Mutating a nanobody against SH3 domain-binding glutamic acid-rich-like protein

The surface covered by this nanobody is a patchwork of loops and helices. A serine- and glycine-rich loop runs into a short hydrophobic stretch, and nearby lie a helix bearing arginine and tyrosine and another, largely polar loop. It belongs to the SH3 domain-binding glutamic acid-rich-like protein of toothed whales (Odontoceti), and the sequence may represent one domain. Every structure and every change in binding described here is computed, and none is measured.

Target: MVIRVFIASSSGFVAIKKKQQDVVRFLEANKIEFEEVDITMSEEQRQWMYKNIPLEKKPAQGNPLPPQIFNGNRYCGDYDSFFESKESNTVFSFLGLKSQLASKAEP

Starting nanobody: QVQLVESGGGLVQSGDSLRLSCTASGRTLIGNPVGWYRQAPGKRRELVADIYSDGSTNYADSVKGRFTISRDNTKDTVYLQMNSLKPEDTAVYYCNALFLVDFKEYWGKGTQVTVSS

Backbone model:
Amino acid sequence: MVIRVFIASSSGFVAIKKKQQDVVRFLEANKIEFEEVDITMSEEQRQWMYKNIPLEKKPAQGNPLPPQIFNGNRYCGDYDSFFESKESNTVFSFLGLKSQLASKAEP
Amino acid sequence: QVQLVESGGGLVQSGDSLRLSCTASGRTLIGNPVGWYRQAPGKRRELVADIYSDGSTNYADSVKGRFTISRDNTKDTVYLQMNSLKPEDTAVYYCNALFLVDFKEYWGKGTQVTVSS
């Protein structure tokens, strides 16, 4: 299973860019395998992201903001829940990774 | 099809207040990031303030404490309240929105704000 970070690379809104960078930089620094999915380059991927976020996790109005984090097809969370998982030292549980060895050994 | 329309600009004296409004045709601003930018003659366009769907806001240092960005979802309108205006606030003010349905950004044509001393 591959961690997928949905991002918007062409956003002119700085707060969105900073949150996306914080997620990506953290994953890189901790050697967690992931791929970026740029929703500004693919309507299909954007629609998939919107469809696959659980209804109870969506905002009451509008659409969820990037970044959005998945493990394969399973929703992990948004920036706020990622940030909380860093603060509580539960990032691997948040990402659906049972252990460091298990995530790196998977084909 | 999508157009952003600014209003509320004008000529005022130093210390006065103005409120700018931004509306959209063809789409709703509700749930979408909206920002106010300004461009003075000979200067680069700069962010003044923006507001996100969760209500969070950011301000340029030069306007903190004087300007307030807000959103009224019942009127589908984003406002920029500009208090204690200074001559250096003179610029064309632009509304900008990012529509999350397709991640396209749109700009209004701008409204002139002129602050005389």
């Amino acid at each position: 299973m591959v961690i997928r970070v949905f991002i918007a690379s062409s956003s002119g809104f700085v707060a969105i860019k900073k949150k996306q960078q914080d997620v990506v930089r953290f994953l890189e620094a901790n050697k967690i395998e992931f791929e970026e999915v740029d929703i500004t380059m693919s309507e299909e991927q954007r629609q998939w992201m919107y469809k696959n976020i659980p209804l109870e996790k969506k905002p009451a109005q509008g659409n969820p903001l990037p970044p959005q984090i998945f493990n394969g097809n399973r929703y992990c969370g948004d920036y706020d829940s990622f940030f909380e998982s860093k603060e509580s030292n539960t990032v691997f549980s948040f990402l659906g990774l049972k252990s460091q060895l298990a995530s790196k050994a998977e084909p | 099809q999508v157009q952003l329309v600014e209003s509320g600009g004008g000529l005022v004296q130093s210390g006065d207040s103005l409120r700018l409004s931004c509306t959209a045709s063809g789409r709703t601003l509700i749930g979408n990031p909206v920002g106010w930018y300004r461009q003075a003659p000979g200067k680069r366009r700069e962010l003044v303030a923006d507001i996100y769907s969760d209500g969070s806001t950011n301000y340029a240092d030069s306007v903190k404490g004087r300007f307030t960005i807000s959103r009224d979802n019942t009127k589908d309108t984003v406002y920029l309240q500009m208090n204690s205006l200074k001559p250096e606030d003179t610029a064309v003010y632009y509304c900008n929105a990012l529509f999350l349905v397709d991640f396209k950004e749109y700009w209004g044509k701008g409204t002139q704000v002129t602050v005389s001393s």

Numbering runs sequentially along each chain and follows no antibody scheme. All mutations are in the nanobody. Each mutant is compared with the parent sequence, the best design up to that point, which stays in place unless a mutant improves on it.

1. What happens when two glycines in CDR1 grow side chains, as in G31H and G35M? Gly31 grazes target Gln61, Gly62 and Asn63, and Gly35 grazes target Phe13. The mutant scores far below the parent and cannot be placed on the target with confidence. Either site may lack room or need glycine's flexibility, but the pair cannot tell us which.

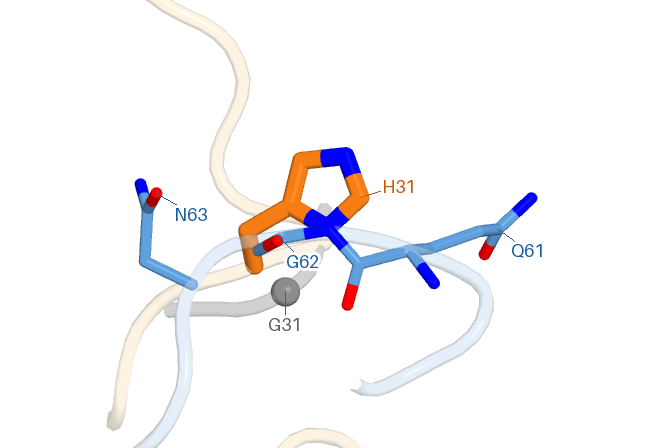
G31H, laid onto the parent's pose, beside target Gln61, Gly62 and Asn63, with the old side chain in gray, the new one in orange and target residues in blue. Each close-up shows one of several predicted models, with close polar atoms joined by dashes; only those that persist from model to model count as bonds in the text.

2. How does N58D fare together with V101P? Asn58 in CDR2 only brushes target Ala15, while Val101 in CDR3 makes a backbone hydrogen bond to target Arg46. The combination is predicted to be strongly deleterious, and no reliable complex emerges. Proline restricts the backbone and aspartate adds a charge, and this mutant does not separate their effects.

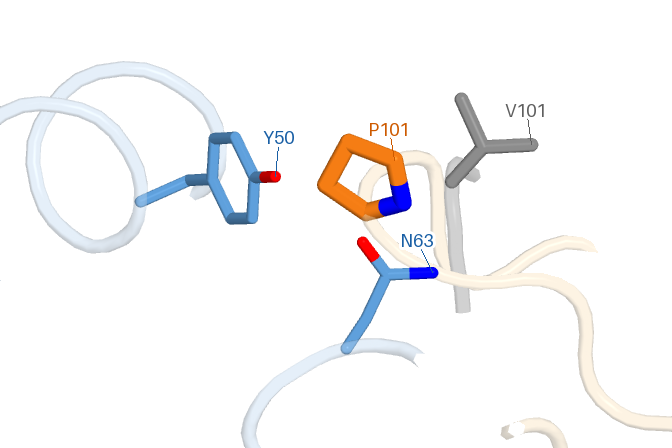
V101P with target Tyr50 and Asn63.

3. What does L100G do to CDR3? Leu100 hydrogen-bonds through its backbone to target Tyr50 and rests against target Asn63 and Leu65. The mutant is a poorer predicted binder, with an uncertain pose. Glycine could still make a backbone bond, so the likelier costs are lost packing and a floppier loop.

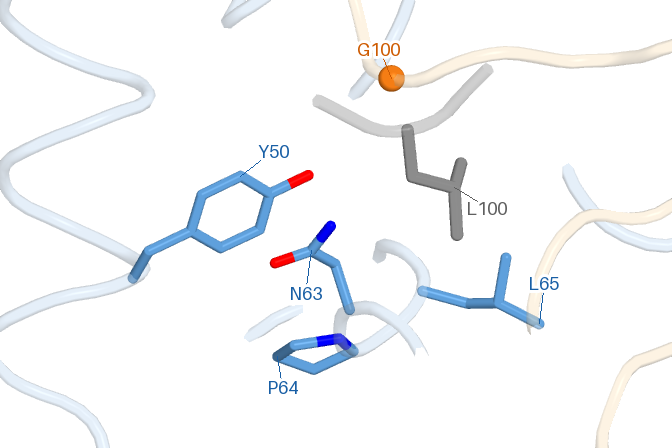
L100G, laid onto the parent's pose, with target Tyr50, Asn63, Pro64 and Leu65.

4. And V101I, which adds one carbon to the residue whose backbone bonds to target Arg46? This mutation is predicted to be neutral, and the parent is retained. Ile101 keeps the same hydrogen bond. Both side chains are branched at the beta carbon and probably hold the backbone in a similar shape.

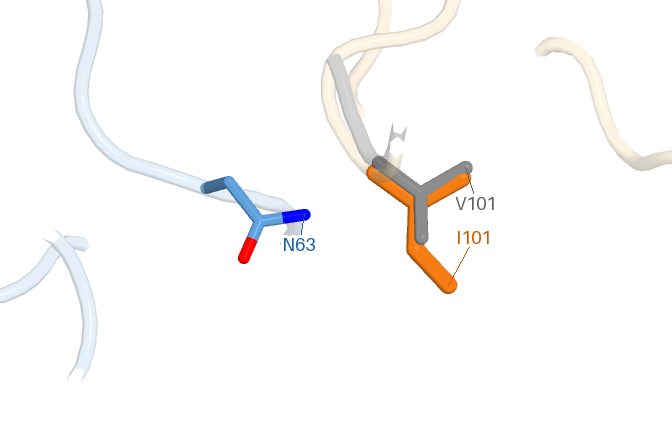
V101I beside target Asn63.

5. Val34 in CDR1 lies at the very edge of contact with target Phe13, so what follows from V34Y? The mutant scores below the parent. Tyr34 gets no better hold on Phe13, although nanobody Glu105 now leans against that ring. The contacts do not explain the loss, but the bulk may disturb the nanobody's own packing.

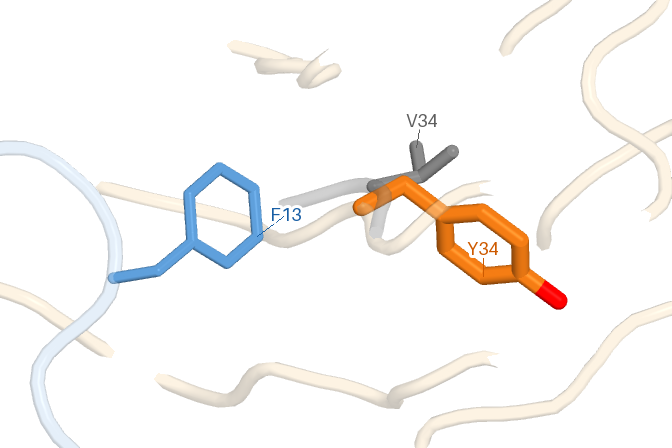
V34Y and target Phe13.

6. Next door, Pro33 sits against target Phe13 and Leu65. What is the effect of P33M? It is a much poorer predicted binder, and its position on the target is unresolved. Methionine is hydrophobic too, so the site probably calls for proline's compact shape or the rigidity it lends CDR1.

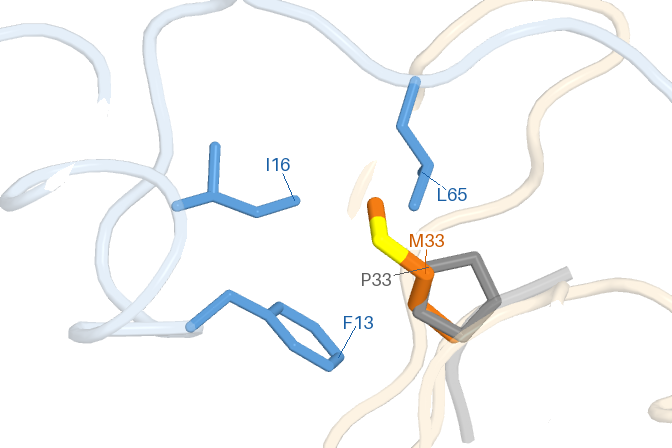
P33M among target Phe13, Ile16 and Leu65.

7. What about V101P alone, at the residue whose backbone bonds to target Arg46? It scores far below the parent, again without a trustworthy pose, so proline is enough to account for the result of mutant 2. Since isoleucine is tolerated, the trouble probably lies in the main chain: proline has no amide hydrogen and may bend CDR3 out of shape.

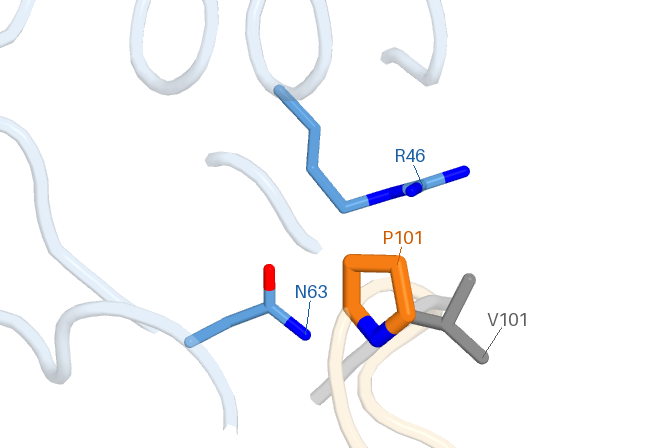
V101P with target Arg46 and Asn63.

8. How does the interface respond to the charge changes S53K and D102N? Ser53 in CDR2 just reaches target Leu65, and Asp102 in CDR3 just reaches target Arg46. Together they are predicted to be highly deleterious, leaving no dependable model of the complex. Lysine may crowd its surroundings, or asparagine may give up an attraction to the arginine, but neither is tested alone.

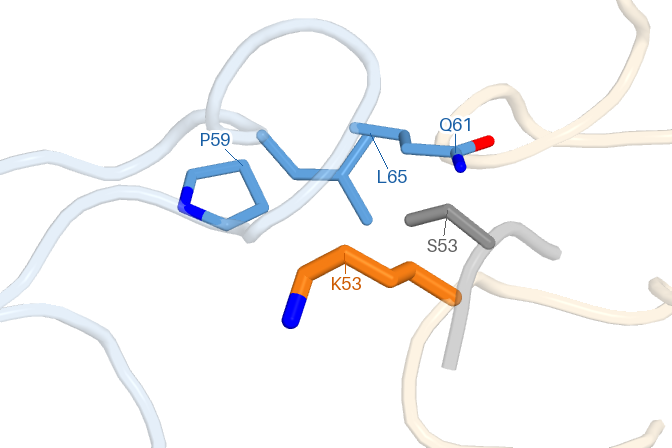
S53K near target Pro59, Gln61 and Leu65.

9. What comes of pairing N58D with N96F? Asn58 has only a glancing contact with target Ala15, and Asn96 in CDR3 lies against target Phe13. The mutant scores far above the parent and becomes the new parent sequence, carrying both mutations forward. Asp58 still only brushes Ala15, whereas Phe96 covers target Gly12 as well as Phe13, and nanobody Glu105 gains a hydrogen bond to target Ser11. An aromatic ring plausibly suits this nonpolar spot better than an amide does, though the gain can be credited only to the pair.

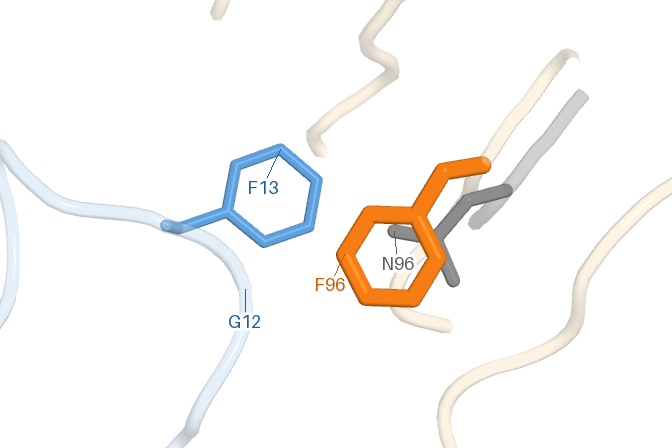
N96F with target Gly12 and Phe13.

10. With this parent, what does G31L do where glycine skims target Gln61, Gly62 and Asn63? It yields a far poorer predicted binder. Leu31 does pack against Gln61, so an added contact need not mean an improvement. Glycine may permit a turn in CDR1 that other residues strain, which would also fit mutant 1.

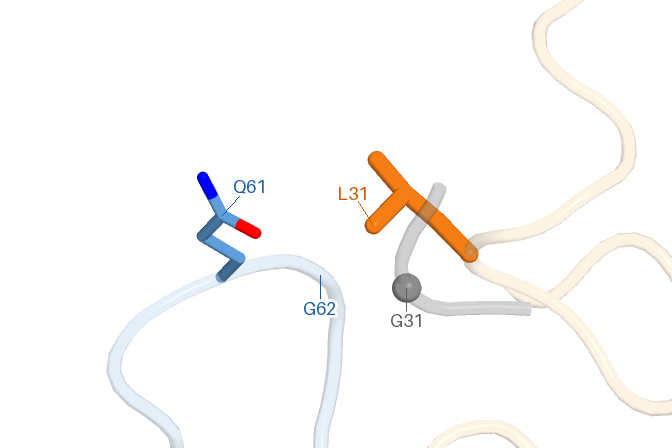
G31L beside target Gln61 and Gly62.

11. Val34 still makes only slight contact with target Phe13. How does V34F compare? It scores well below the parent, by a large margin. Like tyrosine before it, Phe34 hardly meets the target's ring. The interface offers no explanation, and both results suggest that an aromatic side chain fits badly within the nanobody here.

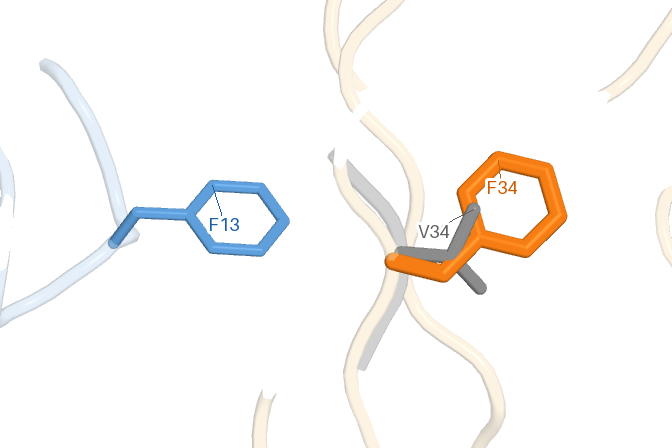
V34F and target Phe13.

12. Tyr52 in CDR2 now lies across target Phe13, Ala15 and Leu65. What does Y52V bring? The mutation is predicted to be strongly deleterious. Val52 touches target Ala15, Ile16 and Leu65 but no longer Phe13. Elsewhere, nanobody Pro33 meets target Ile16, and nanobody Leu47 and Asp50 engage target Val14. Nanobody Phe103 loses target Thr40, and Glu105 loses its bond to target Ser11. Valine may simply be too short to cover Phe13.

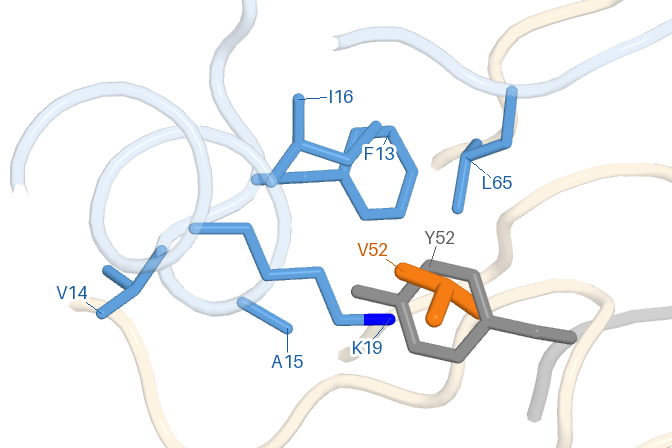
Y52V with target Phe13, Val14, Ala15, Ile16, Lys19 and Leu65.

13. Consider G31S with L98M. Gly31 skirts the target loop from Gln61 to Asn63, and Leu98 in CDR3 presses on target Phe13, so how does the pair do? The mutant is a much poorer predicted binder. Ser31 only grazes target Gln61, while Met98 reaches target Phe13 and Ile16. CDR3 contacts shift: the Leu100 backbone bond moves from target Tyr50 to Asn63, Val101 bonds to target Arg46, and Phe103 trades target Thr40 for Met49. Either that rearrangement or the loss of Gly31 could be responsible.

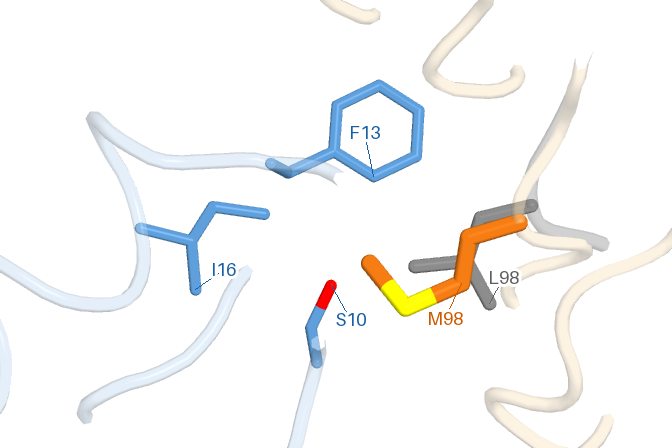
L98M with target Ser10, Phe13 and Ile16.

14. What if Y52L replaces the tyrosine that spans target Phe13, Ala15 and Leu65? The mutant scores about level with the parent, which stays. Leu52 keeps those contacts and adds target Ile16 and Lys19. As with valine, nanobody Leu47 and Asp50 engage target Val14, and the Thr40 contact and Ser11 bond on the target are lost. Asp50 also bonds to the target's Ala15 backbone. Because both mutants share those losses, leucine's longer reach, particularly to Phe13, is the likely difference.

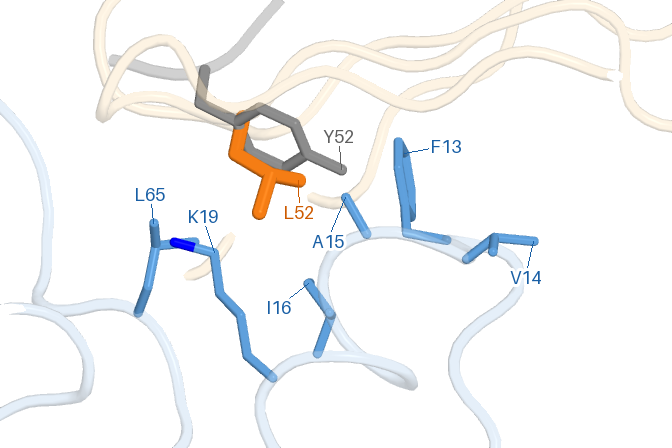
Y52L with target Phe13, Val14, Ala15, Ile16, Lys19 and Leu65.

15. How do L98I and D102R behave, given that Leu98 rests on target Phe13 and Asp102 lies at the fringe of target Arg46? The mutant scores far below the parent and has no credible pose. Arg102 could repel Arg46, and isoleucine's earlier branch could fit Phe13 less well. The blame cannot be divided.

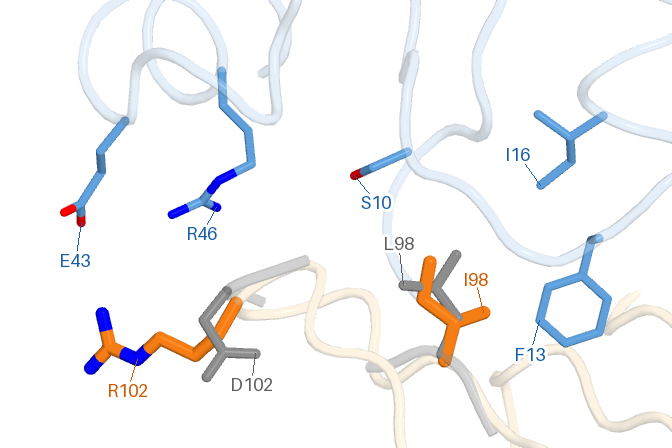
L98I and D102R with target Ser10, Phe13, Ile16, Glu43 and Arg46.

16. Phe96 covers target Gly12 and Phe13, while Ala97 has scant contact with Phe13. What is the result of F96I with A97V? The pair is predicted to be deleterious. Ile96 keeps Phe13 but loses Gly12, and Val97 remains marginal. Nanobody Tyr37, Leu47 and Val101 pick up contacts with target Gly12, Val14 and Arg46, respectively. A flat ring may lie better against glycine, although A97V could contribute to the loss.

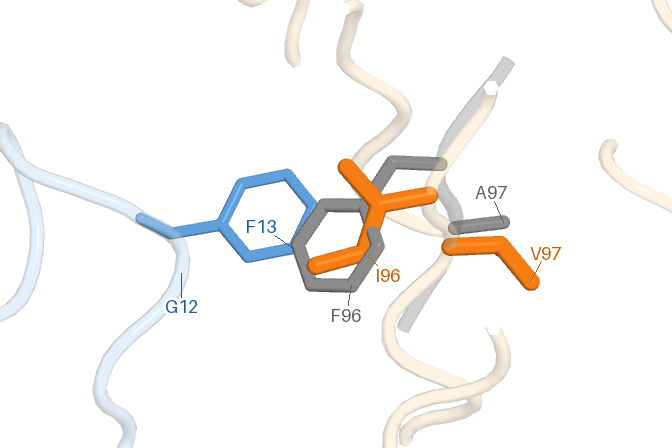
F96I and A97V with target Gly12 and Phe13.

17. What does D58L change, at a residue that merely brushes target Ala15? The mutant is a better predicted binder and becomes the parent sequence. Leu58 packs against target Val14, and nanobody Tyr52 gains a hydrogen bond to the backbone of target Ala15. Leucine probably suits this hydrophobic end of the helix better than a carboxylate, which is costly to strip of water.

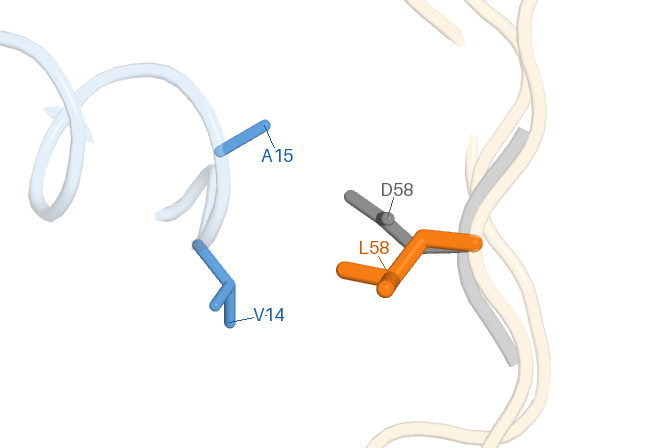
D58L beside target Val14 and Ala15.

18. Glu105 in CDR3 lies against target Ser11 and hydrogen-bonds to it and to the backbone of target Gly12. What does E105V do? It is predicted to be strongly deleterious. Val105 scarcely reaches Ser11, and the bond from nanobody Tyr37 to the Gly12 backbone disappears too. A short nonpolar side chain presumably leaves the loop's polar groups without a partner.

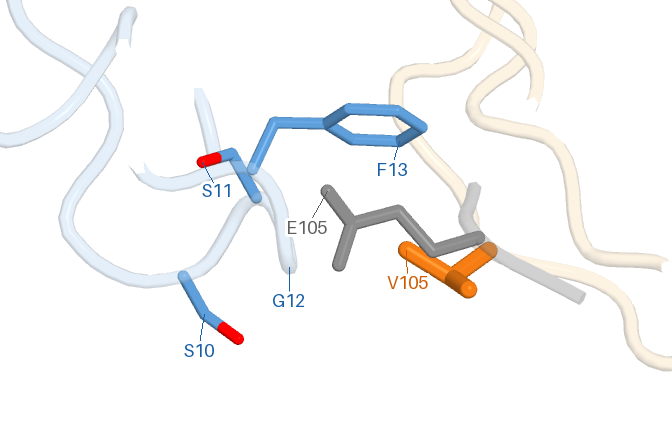
E105V with target Ser10, Ser11, Gly12 and Phe13.

The best design overall is mutant 17, which carries N58L and N96F relative to the starting nanobody. It is a far better predicted binder than the start, and its interface is modelled with confidence.

Final nanobody: QVQLVESGGGLVQSGDSLRLSCTASGRTLIGNPVGWYRQAPGKRRELVADIYSDGSTLYADSVKGRFTISRDNTKDTVYLQMNSLKPEDTAVYYCFALFLVDFKEYWGKGTQVTVSS

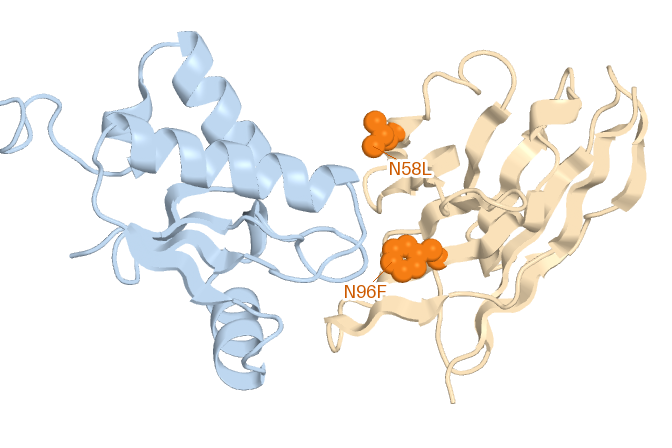
The final complex, with the target in pale blue, the nanobody in pale orange and the side chains that differ from the start as orange spheres.

So what does this target want from a binder? The predictions favor a close, largely hydrophobic enclosure of target Phe13, built from nanobody Pro33, Leu98, a ring at 96 and a side chain at 52 with the reach of tyrosine or leucine. They favor leucine over aspartate at 58, against target Val14, and a hydrogen-bonding glutamate at 105 for the target's Ser11 and Gly12, supported by nanobody Tyr37.

On the other side of the site, they favor keeping nanobody Leu100 against target Tyr50, Asn63 and Leu65, with valine or isoleucine at 101. Nanobody Phe103 packs among target Ala8, Ile39, Thr40, Arg46 and Pro66, though no mutant tests it.

The predictions argue against proline at 101, aromatics at 34 and replacing Gly31 or Pro33. Mutants that remove nanobody Asp102, near target Arg46, also fare badly, but always alongside another mutation, so that warning is tentative.